Substitutions in a minibinder against Transmembrane and TPR repeat-containing protein 2

The target was Transmembrane and TPR repeat-containing protein 2 from Arthropoda, possibly a single domain of it.

Target sequence: MHKQPPPLCFHQSLTLPSFSITAYGNLANILSSQGKKEEAEWAYKKALSYRSNMADVHYNLGILFQEQKRYHEALQEYKLAIQFRPRMASE

Starting binder sequence: DDKIAEFGAKFIQVIRNGGDPDLAKKFEEGLDLALEDDDFSDEEKDVLKKVRKLFKKLNKSKDPEERQDLQVQILEVFINYAEKALKKRQ

Backbone model:
Amino acid sequence: MHKQPPPLCFHQSLTLPSFSITAYGNLANILSSQGKKEEAEWAYKKALSYRSNMADVHYNLGILFQEQKRYHEALQEYKLAIQFRPRMASE
Amino acid sequence: DDKIAEFGAKFIQVIRNGGDPDLAKKFEEGLDLALEDDDFSDEEKDVLKKVRKLFKKLNKSKDPEERQDLQVQILEVFINYAEKALKKRQ
Repeated sequence: MHKQPPPLCFHQSLTLPSFSITAYGNLANILSSQGKKEEAEWAYKKALSYRSNMADVHYNLGILFQEQKRYHEALQEYKLAIQFRPRMASE
Repeated sequence: DDKIAEFGAKFIQVIRNGGDPDLAKKFEEGLDLALEDDDFSDEEKDVLKKVRKLFKKLNKSKDPEERQDLQVQILEVFINYAEKALKKRQ
């Protein structure tokens, strides 16, 4: 399957805030896979401090909370992920 | 627009693609060229030197946990640069 290249924001108009968002998100994903849950939470929240309306970051943070049995916090993040998800017409 | 952020984005592509050897080789070649390029400042070259040292270790490592630790370290170098640069510009 052909992997899709990163969005144009990485290659054509990459700004420092745009890079920080992506870098913290990728850092958080690696930390989460290492089981470093507190550090992963911090990194996800750093990404959100640059752009608070990222559906996939809220979703991943929700997963992280759920794995820790922090269900109320997970629910709040999932609600935000749904709220910020791009809508598909009549879907 | 930031030359170091562009290197950071390319590194992220390398790790997202499972360390594709062609992408890794191109990234390392880009580091070598930038370190000889007068358009990069001493500060920028210091960042890229740290990245190159860690990237060479990453390319030699076969231990998945060590590889992830090195990926984190490289991301932290780029992030630290970006945070400092954003403070100076604001």

Binding was never measured; every structure and outcome described here is a computed prediction.

Design 1. Predicted affinity for the target after D1V+L23F+D69E+F78E was greatly reduced, so the starting binder remained the template for further substitutions. The binder's Glu69 kept a salt bridge with target Lys36 but lost the hydrogen bond Asp69 had made to target Gln34, and binder Arg16 lost its bond to target Asn26. F78E put a carboxylate against the ring of target Phe19, a plausible cost that was not tested alone.

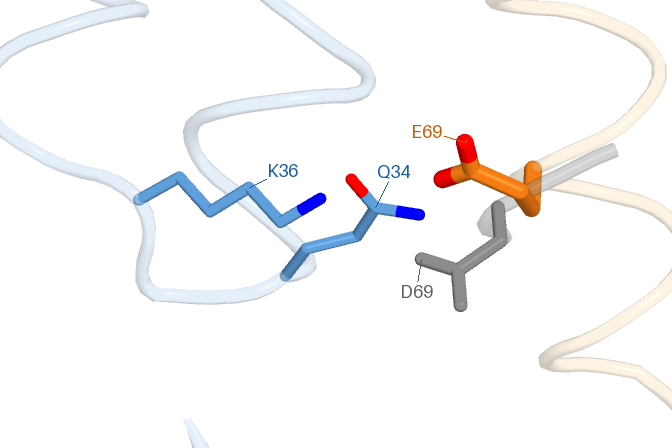
D69E beside target Gln34 and Lys36, with the old side chain gray, the new one orange and target residues blue. Each close-up shows one of several predicted models, with close polar atoms joined by dashes; the text goes by what most predictions agree on, which may be fewer bonds.

Design 2. With A9M in place, the target was predicted to be engaged better than by the template. Ala9, on the binder's first helix, had only grazed target Leu14 and Phe19, whereas methionine packed against both and reached Thr22. Its long, flexible, nonpolar side chain probably filled space that alanine had left open. This design became the template.

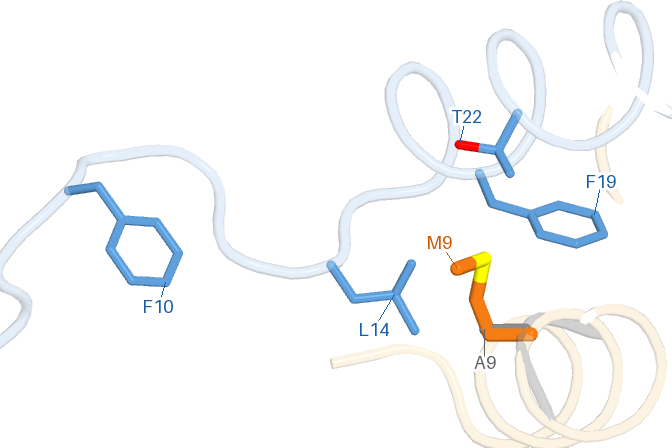
A9M with target Phe10, Leu14, Phe19 and Thr22.

Design 3. With G8M+I15M, predicted binding weakened sharply, and the template was kept. The binder's Gly8 had lain at the edge of target Phe19, and its Ile15 at the edge of target Ile30. The variant could not be placed reliably on the target, so crowding by either methionine remained a conjecture.

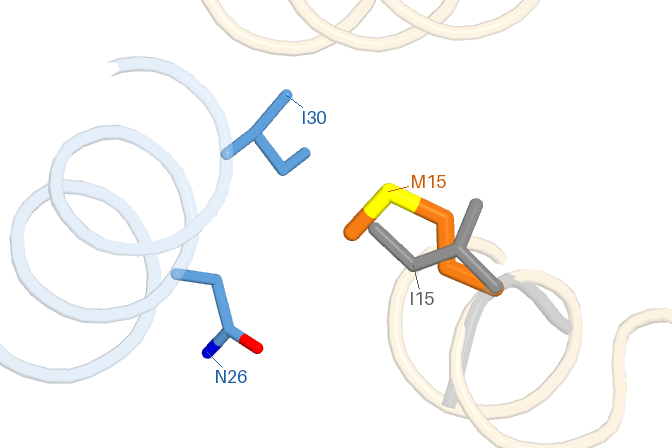
I15M in an overlay with target Asn26 and Ile30.

Design 4. Computed affinity after E65N+D69E+E83Q+L86D fell far below the template's. On the binder's fourth helix, Asp69 had bonded to target Gln34 and Lys36, Glu83 to Tyr24 and Tyr50, and Leu86 had rested on Leu16, Pro17 and Tyr50. The binder now sat differently, with Gln83 against target Tyr71 and Asp86 bonded to target Lys69 and Tyr71. Disturbing both ends of the helix may have unseated it.

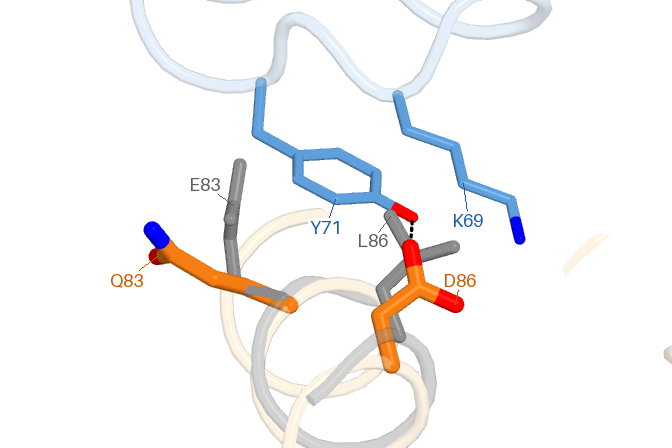
L86D and E83Q in an overlay with target Lys69 and Tyr71.

Design 5. With M9A+V14I+R16M+N80D in place, the modelled binder engaged the target far worse than the template did, and no dependable binding mode emerged. The substitutions removed the side chain of binder Met9, which had covered target Leu14, Phe19 and Thr22, and the means for binder Arg16 to bond to target Asn26. Alanine at position 9 had been tolerated in the starting binder, so that reversion was unlikely to be the whole cause.

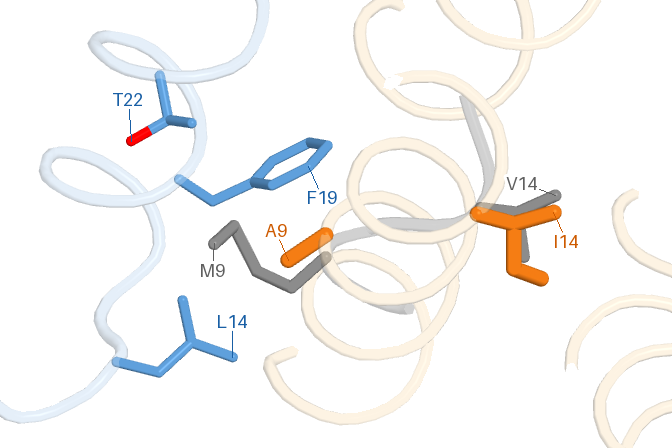
M9A and V14I in an overlay with target Leu14, Phe19 and Thr22.

Design 6. With D2W, binding was predicted to weaken greatly. Asp2, in the binder's N-terminal loop, had packed on target Leu16. Tryptophan gave up that contact and merely brushed target Leu14, while binder Arg89 also left Leu16. The indole apparently did not fit where aspartate had, despite the nonpolar surface nearby.

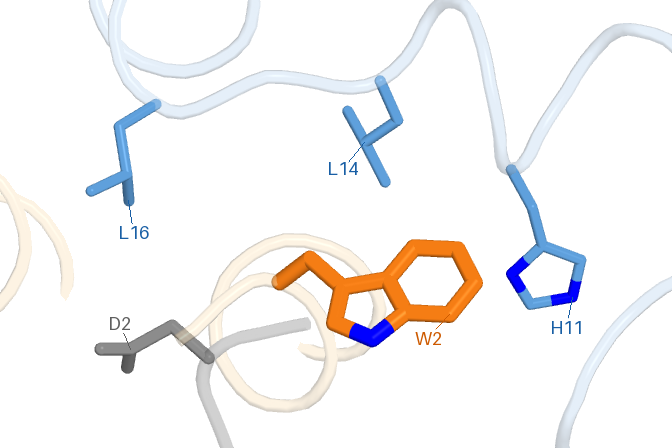
D2W with target His11, Leu14 and Leu16.

Design 7. Expected affinity after A5V+M9I was much reduced. The binder's Ala5 and Met9 had both packed on target Leu14 and Phe19, but the variant settled elsewhere, with Val5 on target Tyr71 and Ile9 on Gln66, Tyr71 and Leu75. Both new residues branch at the beta carbon, and bulk so near the backbone may have suited the original patch poorly.

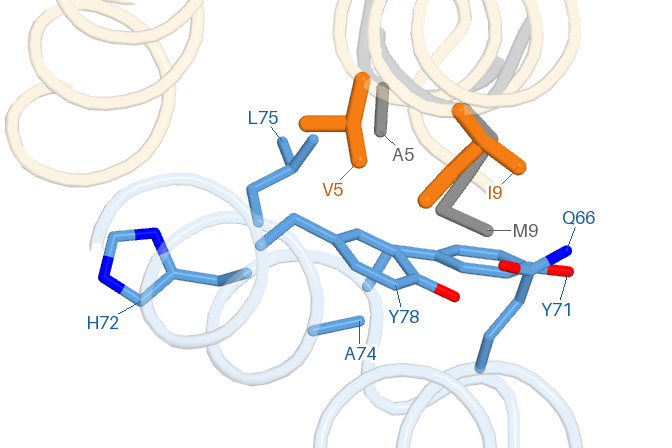
M9I and A5V in an overlay with target Gln66, Tyr71, His72, Ala74, Leu75 and Tyr78.

Design 8. With D2W+M9V+D69Q+Q71L in place, predicted engagement was far poorer than the template's, and the binder's position was uncertain. D2W had already been costly alone. In addition, valine lacked the reach of binder Met9, and glutamine lacked the charge that had paired binder Asp69 with target Lys36, although their separate effects were unknown.

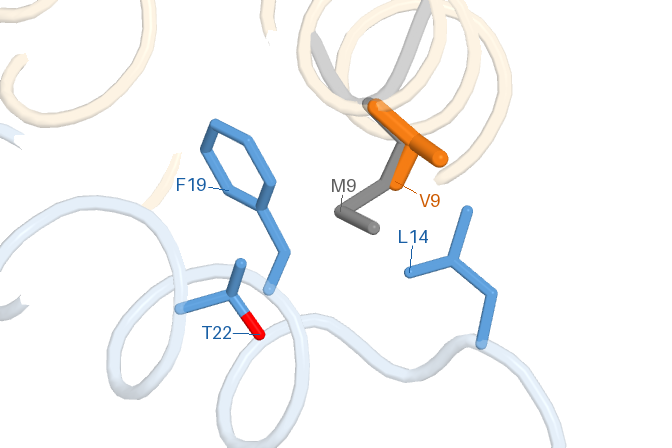
M9V in an overlay with target Leu14, Phe19 and Thr22.

Design 9. With I12Y+L75P, computed binding weakened severely, leaving no trustworthy arrangement of the complex. The binder's Ile12 had packed on target Thr22 and Ala23, and its Leu75 on target Asn26 and Leu27. Proline lacks a backbone amide hydrogen and could have distorted the fourth helix, while tyrosine may have been too large for its site.

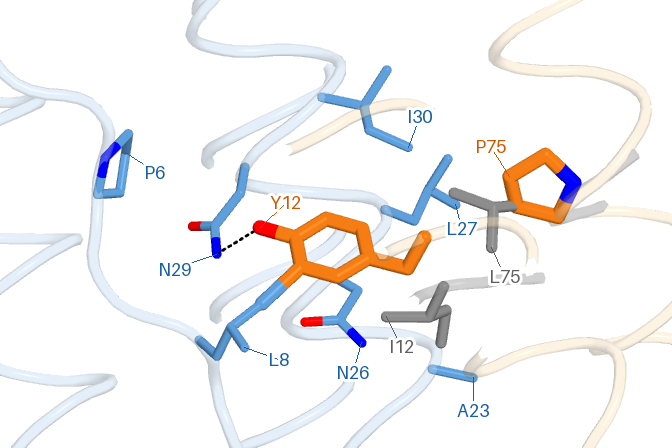
I12Y and L75P with target Pro6, Leu8, Ala23, Asn26, Leu27, Asn29 and Ile30.

Design 10. Predicted affinity after F78V+L86W dropped steeply. The binder's Val78 still touched target Phe19, though with a smaller side chain than before. Binder Trp86 kept target Leu16 but lost Pro17 and Tyr50, and binder Asp2 and Arg89 both came away from Leu16. The large ring may have disrupted this end of the interface, but the loss could not be assigned to either substitution.

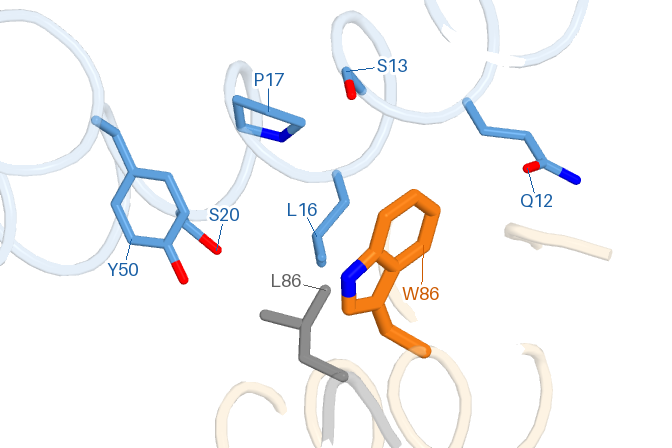
L86W with target Gln12, Ser13, Leu16, Pro17, Ser20 and Tyr50.

Design 11. With R16E+Q68K in place, the target was predicted to be engaged better than by the template, and both substitutions were carried forward. The binder's Lys68 did what Gln68 had done, packing on target Ile30 and Gln34 and hydrogen bonding to Ser33. Binder Glu16 lost arginine's bond to target Asn26, while binder Tyr81 gained contact with target Leu16. These contacts did not readily explain the gain, but they showed that the Asn26 bond was dispensable.

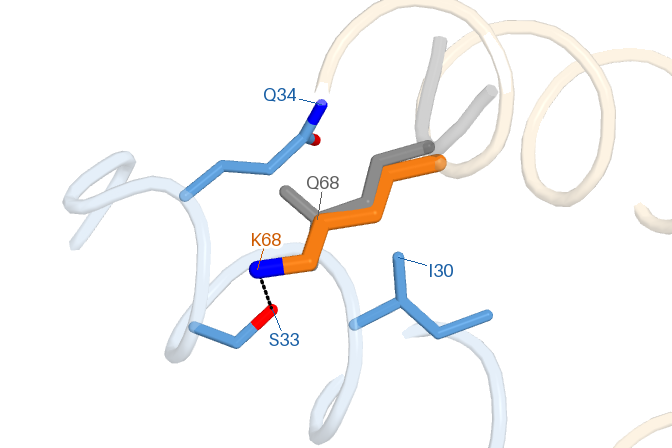
Q68K with target Ile30, Ser33 and Gln34.

Design 12. With D2Y+I79Y, expected binding weakened drastically, and no reliable complex was obtained. The binder's Ile79 had been nestled against target Ala23, Tyr24 and Leu27, where a rigid phenol may not have fitted. However, D2Y also put an aromatic ring where tryptophan had been costly, so either substitution could have been responsible.

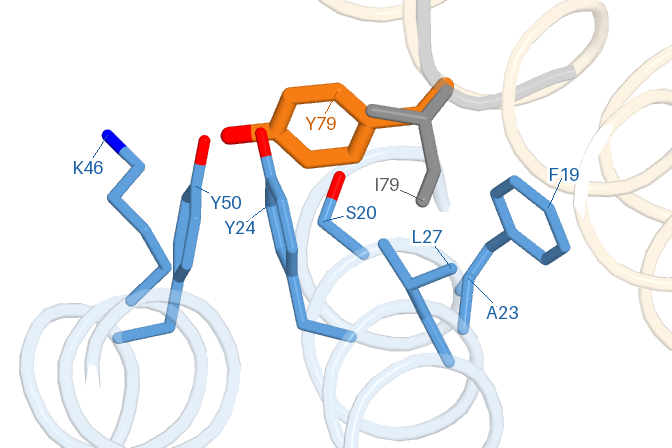
I79Y in an overlay with target Phe19, Ser20, Ala23, Tyr24, Leu27, Lys46 and Tyr50.

Design 13. Predicted affinity after D1S+I4V+E76L+L86E was improved, and this became the template. The binder's Glu86 still packed on target Leu16 and, unlike leucine, hydrogen bonded to Ser20 and Tyr50, while binder Glu83 lost its own Tyr50 bond. Glutamate plausibly suited the spot by offering methylenes to the leucine and a carboxylate to the hydroxyls. Binder Ser1 added contact with target Leu14, binder Leu76 grazed target Leu27, and binder Val4 made no lasting contact. No substitution could be credited alone.

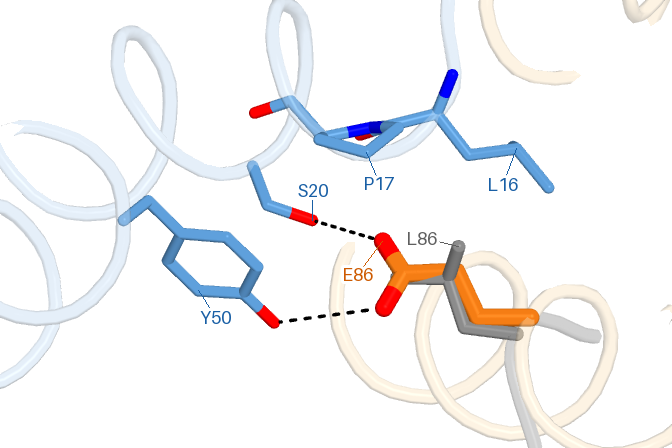
L86E with target Leu16, Pro17, Ser20 and Tyr50.

Design 14. With I15S+E16T+D69G+Q71H in place, modelled engagement was worse than the template's. The binder's His71 gained a hydrogen bond to target Asn26 and packed on Ile30, but Gly69 lost the bond to target Gln34, and Ser15 no longer reached Ile30. These losses, together with glycine's tendency to loosen a helix, may have outweighed the new contacts.

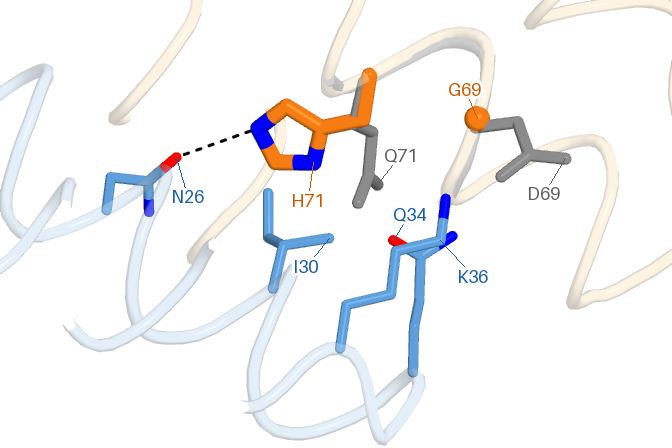
D69G and Q71H with target Asn26, Ile30, Gln34 and Lys36.

Design 15. With I12R+Y81H, predicted binding weakened considerably. The binder's Arg12 kept isoleucine's contacts with target Phe19, Thr22 and Ala23 and added hydrogen bonds to Thr22 and Asn26. Yet binder Asp2, Ala5 and Glu6 lost their packing on target Leu16, Phe19 and Leu14, respectively, and binder His81 made no persistent contact. The new bonds seemed to come at the expense of seating the binder's N-terminal end.

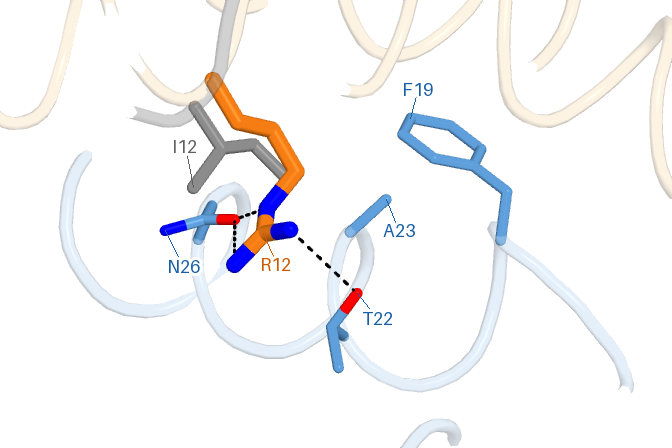
I12R with target Phe19, Thr22, Ala23 and Asn26.

Design 16. Computed affinity after I12K was greatly reduced. Lysine packed on target Thr22 and Asn26 but abandoned Phe19 and Ala23, while binder Glu6 left target Leu14 and binder Glu86 lost its bond to target Tyr50. This single substitution suggested that the site preferred a compact nonpolar side chain to a long charged one.

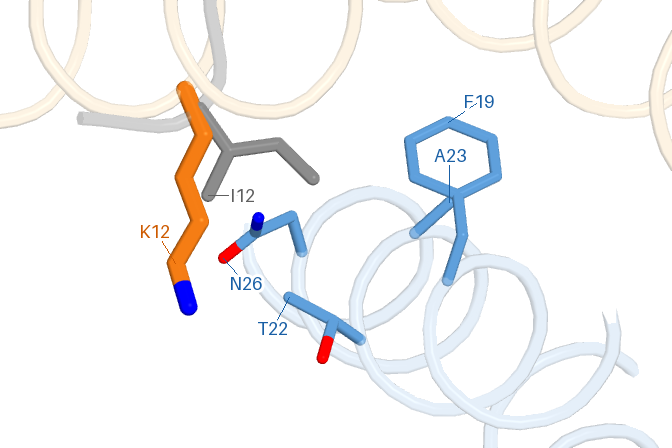
I12K with target Phe19, Thr22, Ala23 and Asn26.

Design 17. With A82G+E83K in place, the target was predicted to be engaged far worse than by the template. G82's lack of a side chain removed the methyl group that binder Ala82 had set against target Phe19, and the charge reversal replaced the acceptor that binder Glu83 had offered target Tyr24. The binder shifted to another orientation, in which these residues only skimmed target His72 and, for Lys83, Gln76. Either loss could have prompted the move.

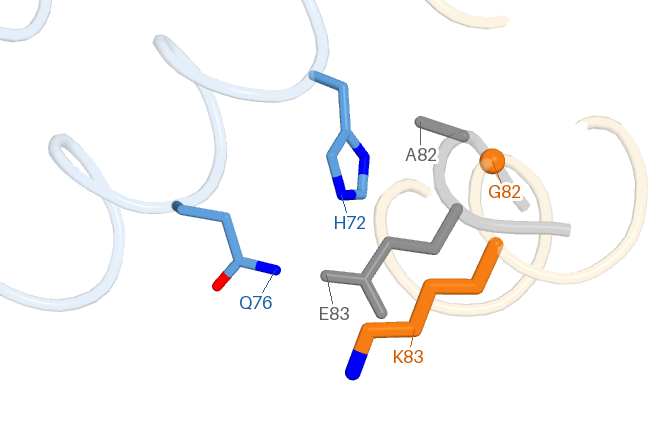
E83K and A82G in an overlay with target His72 and Gln76.

Design 18. With I12F+E16R+E65N+I79L, expected binding weakened. The binder's Phe12 retained isoleucine's contacts and extended to target Asn26, while binder Leu79 added target Ser20 to Ala23 and Tyr24. However, binder Glu83 and Glu86 lost their hydrogen bonds to target Tyr24 and Tyr50, and the restored Arg16 found no steady partner. The altered packing may have nudged the fourth helix out of bonding position.

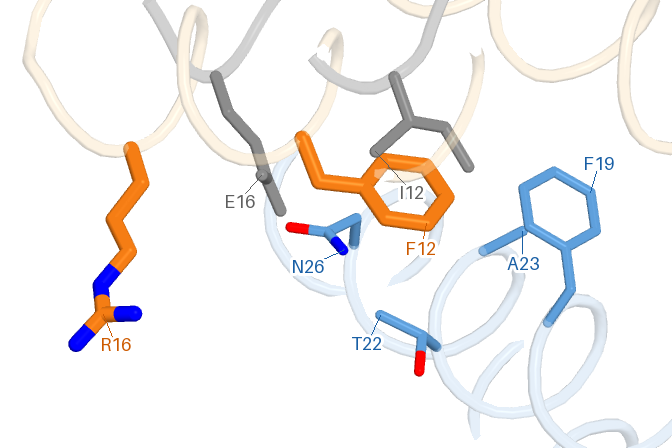
I12F and E16R with target Phe19, Thr22, Ala23 and Asn26.

Design 19. Predicted affinity after D2S+K68Y was sharply reduced, and the template stood. The binder's Ser2 still packed on target Leu16, and its Tyr68 lay on target Ile30, Ser33 and Gln34, but without the Ser33 hydrogen bond that both glutamine and lysine had made. That loss, or the loss of charge at either position, may have mattered, although the contacts only partly explained so large a fall.

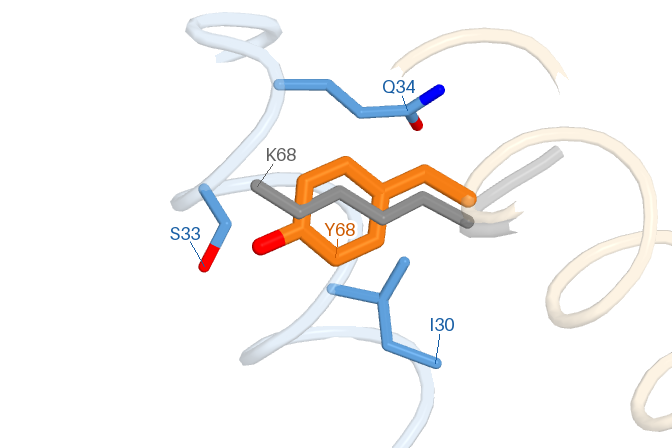
K68Y with target Ile30, Ser33 and Gln34.

The best overall was design 13, which combined D1S+I4V+A9M+R16E+Q68K+E76L+L86E. It had a confidently modelled interface and was predicted to bind far better than the starting binder.

Final binder sequence: SDKVAEFGMKFIQVIENGGDPDLAKKFEEGLDLALEDDDFSDEEKDVLKKVRKLFKKLNKSKDPEERKDLQVQILLVFINYAEKAEKKRQ

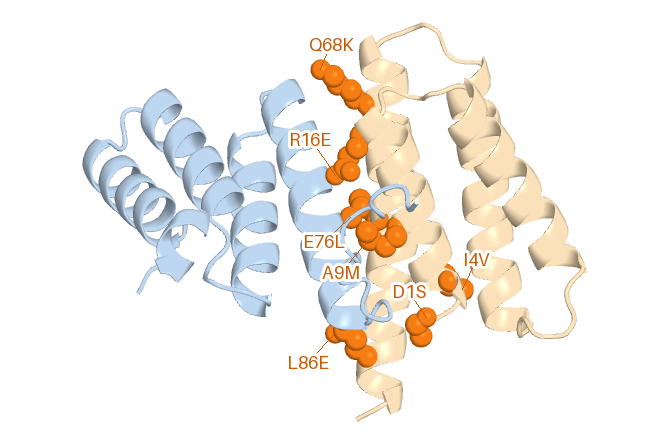
The whole final complex, with the target pale blue, the binder pale orange and side chains that differ from the start as orange spheres.

The predictions favored a closely fitted nonpolar core, supplied by the binder's first and fourth helices. Around target Phe19, this meant small residues at binder positions 5 and 82, an aromatic at 78, a flexible methionine at 9 and a compact isoleucine at 12. Binder Val72, Leu75 and Ile79 continued the packing across target Ala23, Tyr24, Leu27 and Ile30. Single substitutions directly supported Met9 and Ile12; the other core preferences rested on contacts or combined changes.

At the edges, the predictions favored polar side chains that could reach a partner. Binder Lys68 and Asp69 bonded to target Ser33 and Gln34, Glu83 to Tyr24, and Glu86 to Ser20 and Tyr50, while Asp2 rested on target Leu16. They disfavored tryptophan at binder position 2 and lysine at 12. Less certainly, they also disfavored other large or charged residues at 12, beta-branching at 5 or 9, aromatics at 68, 79 or 86, and new glycine or proline in the fourth helix. Extra bonds to target Asn26 were no guarantee of better predicted binding when established contacts were lost.